# Fitting a minibinder to a Fis family transcriptional regulator

A phenylalanine projected from a helix of the target, a Fis family transcriptional regulator from an unclassified Noviherbaspirillum. Around it, a 72-residue minibinder gathered methionine and tyrosine side chains.

Target sequence: MQVHFISNEFFLSPSLHDHLSKRLQFAFVSLQNKIATVSVRLRDLNGPKGGRDMLCQVSVVIPGRPKLLVKDIQEDMYAAIDSAVKRASYRASRIIARQRQAVRKITRPVINEEVDPE

Starting binder: QIFFSNIEFLTFEEMFKKYGKDYEEMQEMYLEIMELVEEEEEDDEDEEEDKEEFLQMLKERLEAIEKLKEQQ

Predicted starting complex, target first:
């Protein structure tokens, strides 16, 4: 699984980088063999409204599926990362589970595998 | 600008060894994901089966963390 961090006009501090890396590790540890790429885009949406809108966008590429895209906007970038990463991992797990079910329907489940009866 | 970060993705056991003090944060994250799953409505039998399977996987991860915690 490849991971890309994209920071457009937003400084990705070392502490924020470490936080993002840790959250991604936790969320995707069970999915990494099924995913080609995870891309995380961080933006500070400079609104003239006086509030800062911190955008975290997570893109997940699962082979044979359309690209999954999850966005979250918070006042705090740490919060935006936490929300977007957990939502993306859940959505990715649902897609992967549906692929597993589709394969079962096509190939019929093979139930007894590990031990040969003699 | 695009920055490529080389994140070394670890096995579950390697991740636990590296982030040992943070296993409670890992547990909390899995519980948060379970809460998200339970909040979603599933009207499709296939979707409900997927939901139950995913929740069971998360429960197994939580149990594995507890077992590794006890080995410390």

All structures and outcomes here were computed from models of the interface, not measured.

That phenylalanine, Phe26, initially met binder residues including Met15, Tyr19, Met26 and Met29. To one side, the binder's opening strand paired with a target strand. To the other, its second helix, acidic loop and third helix followed a basic target helix bearing Lys86, Tyr90, Arg94 and Arg98. Each candidate was made by editing the best binder so far, called the reference, and was compared with it.

## Proline in place of Asp46

This edit to the acidic loop made no appreciable difference to the prediction and was not kept. Proline traded a salt bridge with target Lys105 for packing against Arg94, while binder Glu42 and Glu47 also gave up salt bridges. The new packing may have offset the lost charge pairing.

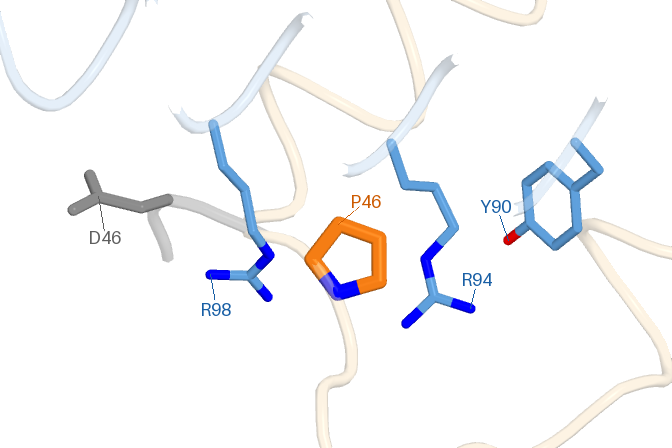
Proline (orange) in place of Asp46 (gray), with the old binder laid onto the new pose, beside target Tyr90, Arg94 and Arg98 (blue). Each close-up shows one of several predicted models, with close polar atoms joined by dashes; some don't hold up in repeat predictions, and the text doesn't count them.

## Phenylalanine in place of Ile33

Phenylalanine here in the second helix brought a predicted gain, and the candidate became the reference. Isoleucine had only grazed target Lys86, Ser89 and Tyr90, whereas the ring rested against Ala27, Lys86 and Ser89. Its greater reach probably filled space between the two target helices.

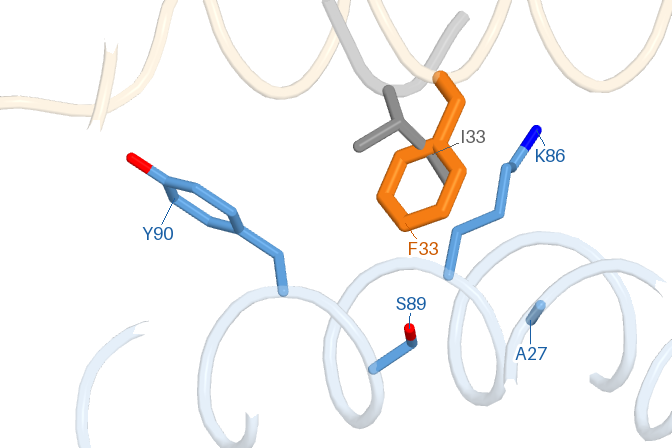
Phenylalanine in place of Ile33, with target Ala27, Lys86, Ser89 and Tyr90.

## Leucine in place of Phe4, lysine in place of Leu36, asparagine in place of Glu40

Together these edits produced a predicted loss and were dropped. In the reference, Phe4 had lain against target His4, Leu36 against Arg87, and Glu40 against Tyr90. The candidate could not be placed reliably, so its contacts offered no explanation, although lysine beside an arginine might have been repelled.

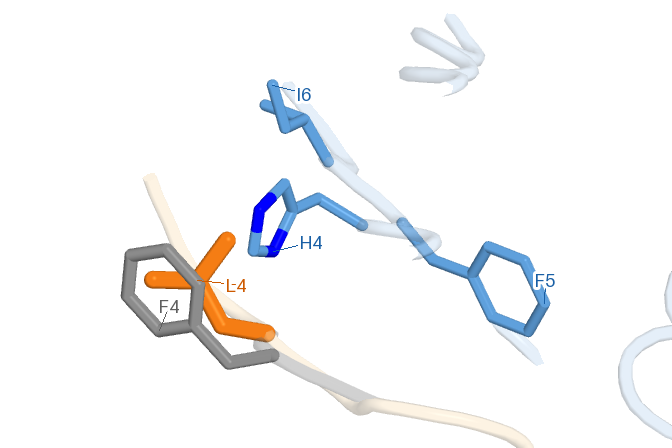
Leucine in place of Phe4, with target His4, Phe5 and Ile6.

## Phenylalanine in place of Leu10, tyrosine in place of Phe12 and Met15

A predicted loss followed these aromatic edits in and just before the first helix, and the reference stood. Phe10 still touched target Gln25 but lacked the earlier backbone hydrogen bonds to Gln25 and Gln32. Tyr12 found no stable partner. Tyr15 retained target Phe26 but exchanged Gln25 and Val29 for Lys22, while binder Tyr19 lost its contact with Phe26. Crowding was a plausible cause, though no edit was isolated.

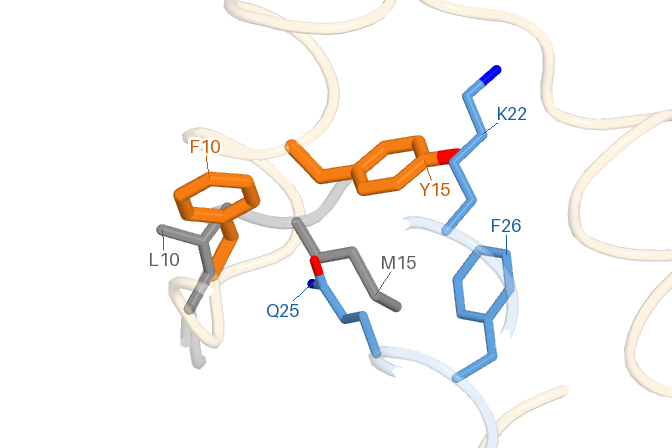
Tyrosine in place of Met15 and phenylalanine in place of Leu10, with the old binder laid onto the new pose, near target Lys22, Gln25 and Phe26.

## Tyrosine in place of Asp50, serine in place of Phe54, leucine in place of Met57

This reworking of the third helix was set aside after a predicted loss. Asp50 had touched target Ala97 and hydrogen-bonded to Gln101, Phe54 had covered Tyr90 and Ser93, and Met57 had brushed Ser30. Removing the ring may have mattered, but no dependable model of the new complex emerged.

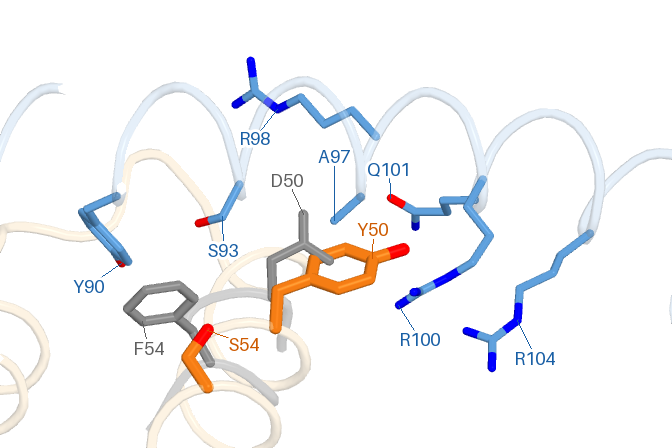
Tyrosine in place of Asp50 and serine in place of Phe54, near target Tyr90, Ser93, Ala97 and Gln101.

## Phenylalanine in place of Met29

Another phenylalanine in the second helix gave a predicted gain and was carried forward. It met the same target residues as methionine: Arg23, Phe26, Ala27 and Lys86. A broad, rigid ring presumably filled this hollow better than a flexible chain. Farther away, binder Ser5 acquired a backbone hydrogen bond with target Val3, while binder Glu32 came close to the similarly charged target Asp82.

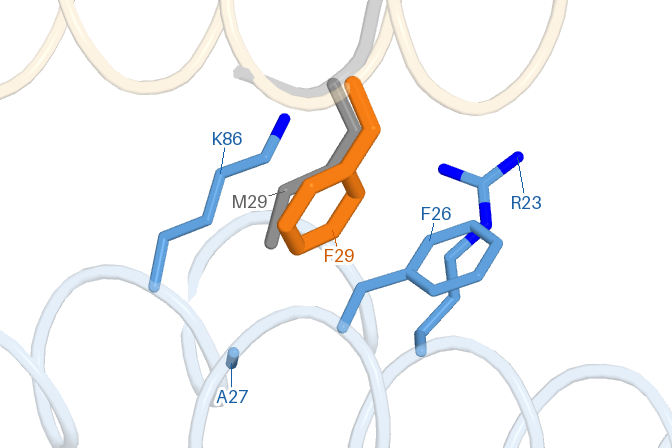
Phenylalanine in place of Met29, among target Arg23, Phe26, Ala27 and Lys86.

## Arginine in place of Phe12, tyrosine in place of Glu47, asparagine in place of Phe54

The combination registered a predicted loss and went no further. Each new side chain nevertheless found the target: Arg12 leaned on Val29, Tyr47 replaced a salt bridge to Arg94 with packing against Arg94 and Arg98, and Asn54 touched Tyr90 and hydrogen-bonded to Ser93. The cost may have come from reduced nonpolar surface at position 54, or from backbone hydrogen bonds that vanished along the binder's opening strand.

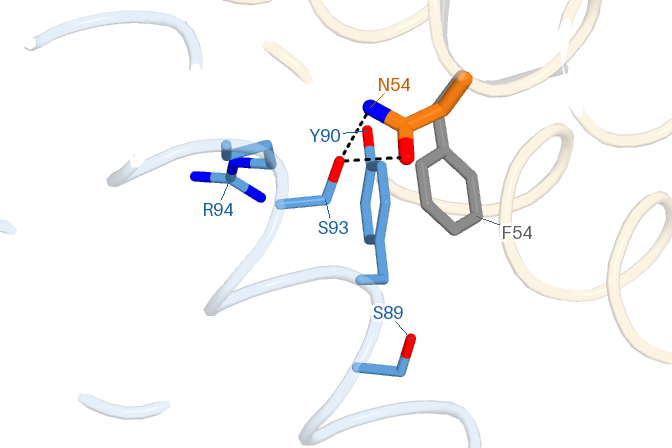
Asparagine in place of Phe54, with target Ser89, Tyr90, Ser93 and Arg94.

## Asparagine in place of Arg61

With asparagine in the third helix came a predicted gain and a new reference. Old and new side chains alike only skimmed target Val29 and Ser30, so direct contacts did not explain the result. The benefit may have been indirect: binder Met57 settled against target Ser30, the backbone of binder Glu8 hydrogen-bonded to Gln25, and binder Glu32 no longer sat close to Asp82.

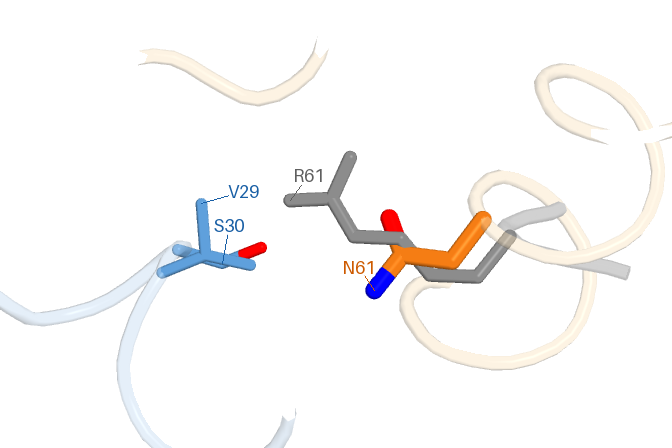
Asparagine in place of Arg61, beside target Val29 and Ser30.

## Asparagine in place of Thr11

This exchange of small polar residues left the prediction level and the reference unchanged. Threonine had made glancing contact with target Val29, and asparagine did the same with Val29 and Gln32, consistent with a peripheral loop position.

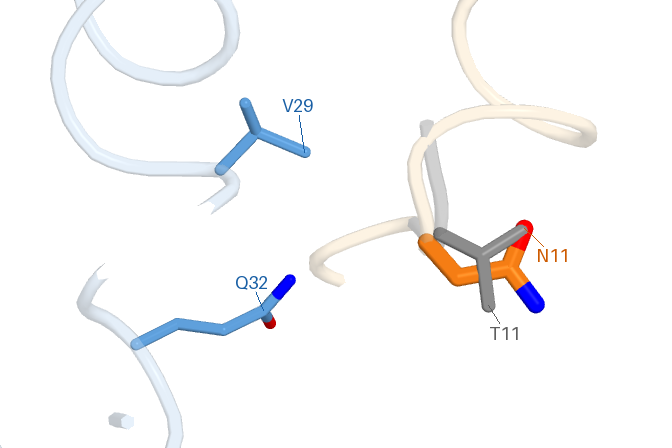
Asparagine in place of Thr11, beside target Val29 and Gln32.

## Leucine in place of Phe29

Leucine caused a large predicted loss, so phenylalanine stayed. The branched side chain retained target Arg23 and Phe26 but missed Ala27 and Lys86, which both methionine and phenylalanine had reached. The position apparently needed reach as well as hydrophobicity. The binder's opening strand also shifted register along the target, which may have contributed.

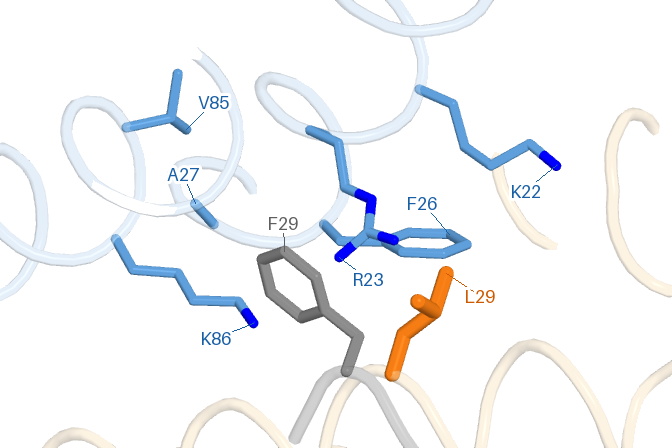
Leucine in place of Phe29, among target Arg23, Phe26, Ala27 and Lys86.

## Leucine in place of Met15

In the first helix, leucine yielded neither a predicted gain nor a loss and was not adopted. It preserved methionine's packing against target Gln25, Phe26 and Val29, although binder Glu8 and Leu10 lost contacts with Gln25. Either aliphatic side chain seemed adequate for this patch.

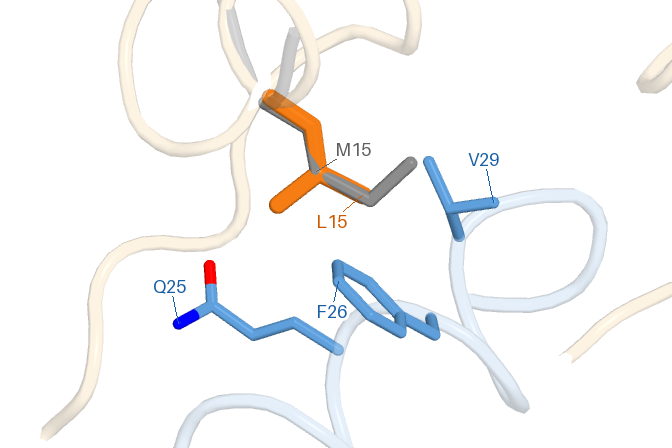
Leucine in place of Met15, with target Gln25, Phe26 and Val29.

## Arginine in place of Glu40 and Glu47, glycine in place of Phe54

The predicted loss from these edits was large, and all were discarded. Where Glu40 had rested on target Tyr90, Arg40 approached the positive Arg87. Arg47 forfeited the salt bridges to target Arg94 and Arg98, and Gly54 scarcely reached the Tyr90 and Ser93 surface its predecessor had covered. Repulsion, lost packing and glycine's tendency to loosen helices could all have contributed.

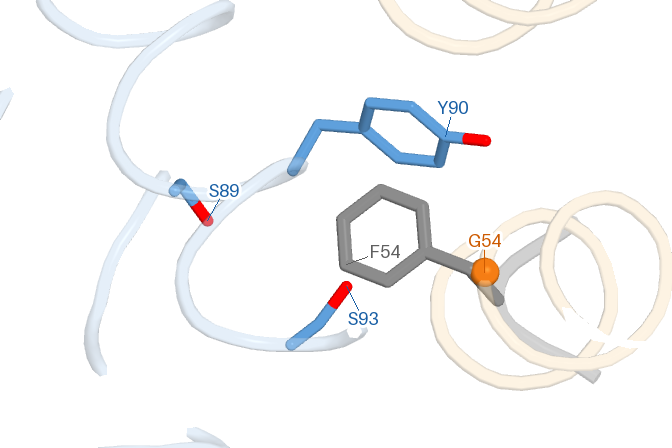
Glycine in place of Phe54, opposite target Ser89, Tyr90 and Ser93.

## Glutamine in place of Ile7

The prediction hardly moved with glutamine in this loop, and the reference was retained. Isoleucine had nestled among target Val3, Phe5, Ser21 and Gln25, whereas glutamine merely brushed Met1. Local contacts did not explain this tolerance, though new bonds elsewhere, from binder Asp44 to target Arg98 and binder Asn61 to target Ser30, may have compensated.

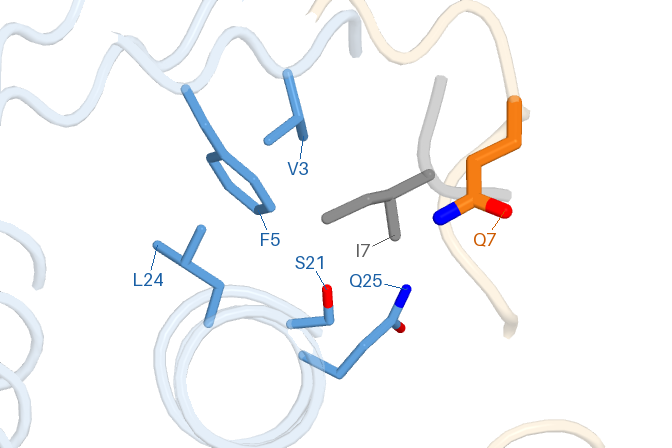
Glutamine in place of Ile7, with target Val3, Phe5, Ser21, Leu24 and Gln25.

## Aspartate in place of Phe29, tryptophan in place of Tyr30, isoleucine in place of Val37

These second-helix edits led to a large predicted loss and were rejected. Phe29 had spanned the target helices, Tyr30 had engaged target Phe26 through packing and a hydrogen bond to its backbone, and Val37 had touched Tyr90. No trustworthy arrangement was found for the candidate. Given leucine's result, a short, charged residue at position 29 was a likely but unproven cause.

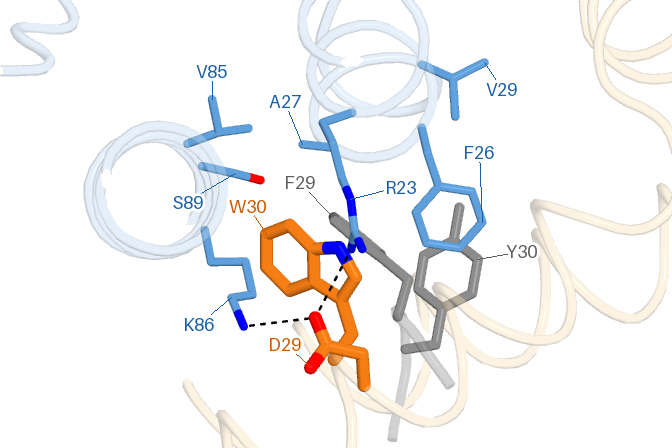
Tryptophan in place of Tyr30 and aspartate in place of Phe29, near target Arg23, Phe26, Ala27 and Lys86.

## Aspartate in place of Glu47

Shortening this loop side chain was essentially neutral in the prediction, so glutamate remained. Aspartate held the salt bridge to target Arg98 but not that to Arg94, suggesting that pairing with both arginines was dispensable.

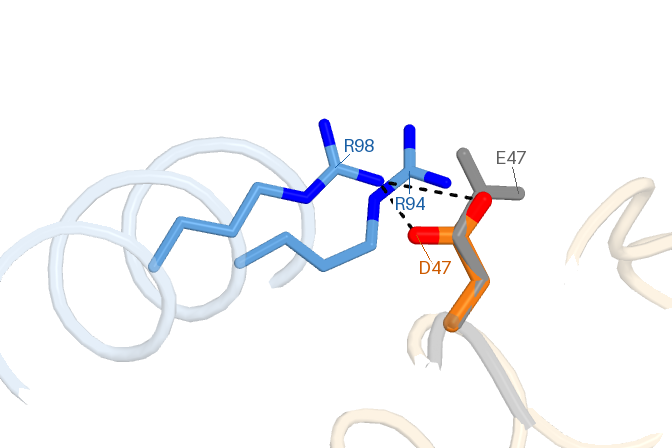
Aspartate in place of Glu47, beside target Arg94 and Arg98.

## Glutamine in place of Glu25

Removing this second-helix charge left the candidate about even with the reference, which stayed. Glutamate had formed salt bridges with target Lys22 and Arg23. Glutamine still lay against Lys22 and hydrogen-bonded to it, apparently an adequate substitute.

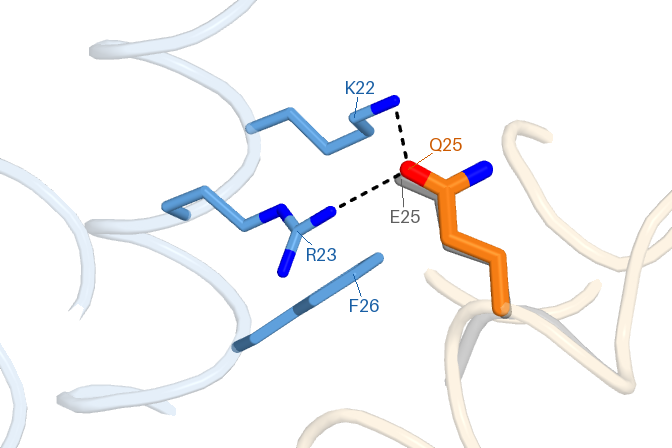
Glutamine in place of Glu25, with target Lys22, Arg23 and Phe26.

## Aspartate in place of Gln1, tryptophan in place of Glu47, glutamate in place of Asp50

These edits delivered a predicted gain and entered the reference together. Asp1 relinquished backbone hydrogen bonds to target Ser7 and Asn8. Trp47 lay against target Arg94 and Arg98 instead of forming salt bridges, a pairing that suits a broad aromatic face and arginine's flat cationic group. Glu50 lost the hydrogen bond to target Gln101 but kept the Arg98 salt bridge and added packing along Arg94, Ala97 and Arg98.

Nearby, binder Glu40 formed salt bridges with target Arg87 and Arg91, and binder Glu45 with Arg98. More packing alongside continued charge pairing probably helped, but no single edit could be credited.

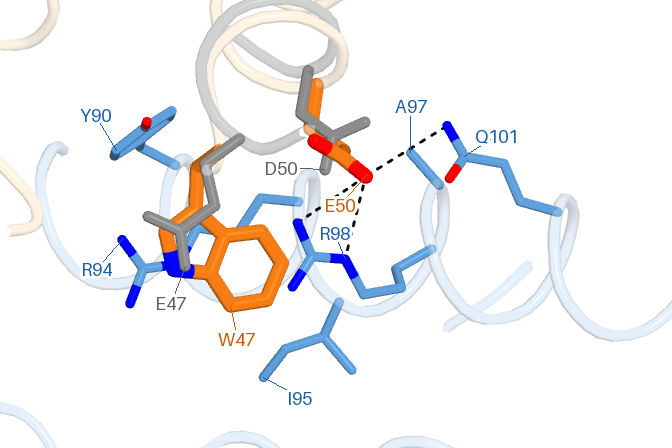
Glutamate in place of Asp50 and tryptophan in place of Glu47, near target Arg94, Ala97, Arg98 and Gln101.

## The resulting binder

The best design showed a large predicted gain over the start. It carried Asp1, Phe29, Phe33, Trp47, Glu50 and Asn61.

Final binder: DIFFSNIEFLTFEEMFKKYGKDYEEMQEFYLEFMELVEEEEEDDEDWEEEKEEFLQMLKENLEAIEKLKEQQ

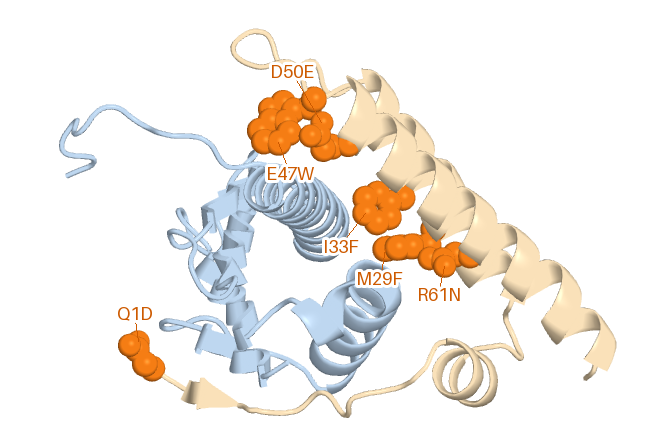
The whole final complex, with the target pale blue, the binder pale orange and side chains that differ from the start as orange spheres.

## What the predictions favored

The clearest preference was for large hydrophobic side chains at binder positions 29 and 33, reaching between the target helices to Ala27 and Lys86. Phenylalanine was the best residue tried at both. Binder Met15, Tyr19, Met26 and Tyr30 completed the enclosure of target Phe26, with leucine tolerated at position 15.

Along the basic target helix, the predictions favored an acidic binder loop combined with packing: tryptophan at 47 and glutamate at 50 against the arginines, and phenylalanine at 54 against Tyr90 and Ser93. That evidence came from grouped edits and was less certain. Asparagine was preferred to arginine at binder position 61, while positions 7, 11, 25 and 46 accepted the replacements tried.

The predictions argued most directly against a short side chain at position 29. More tentatively, they discouraged positive charge facing the target's arginines, extra aromatic bulk at positions 10 and 15, and removal of the ring at position 54.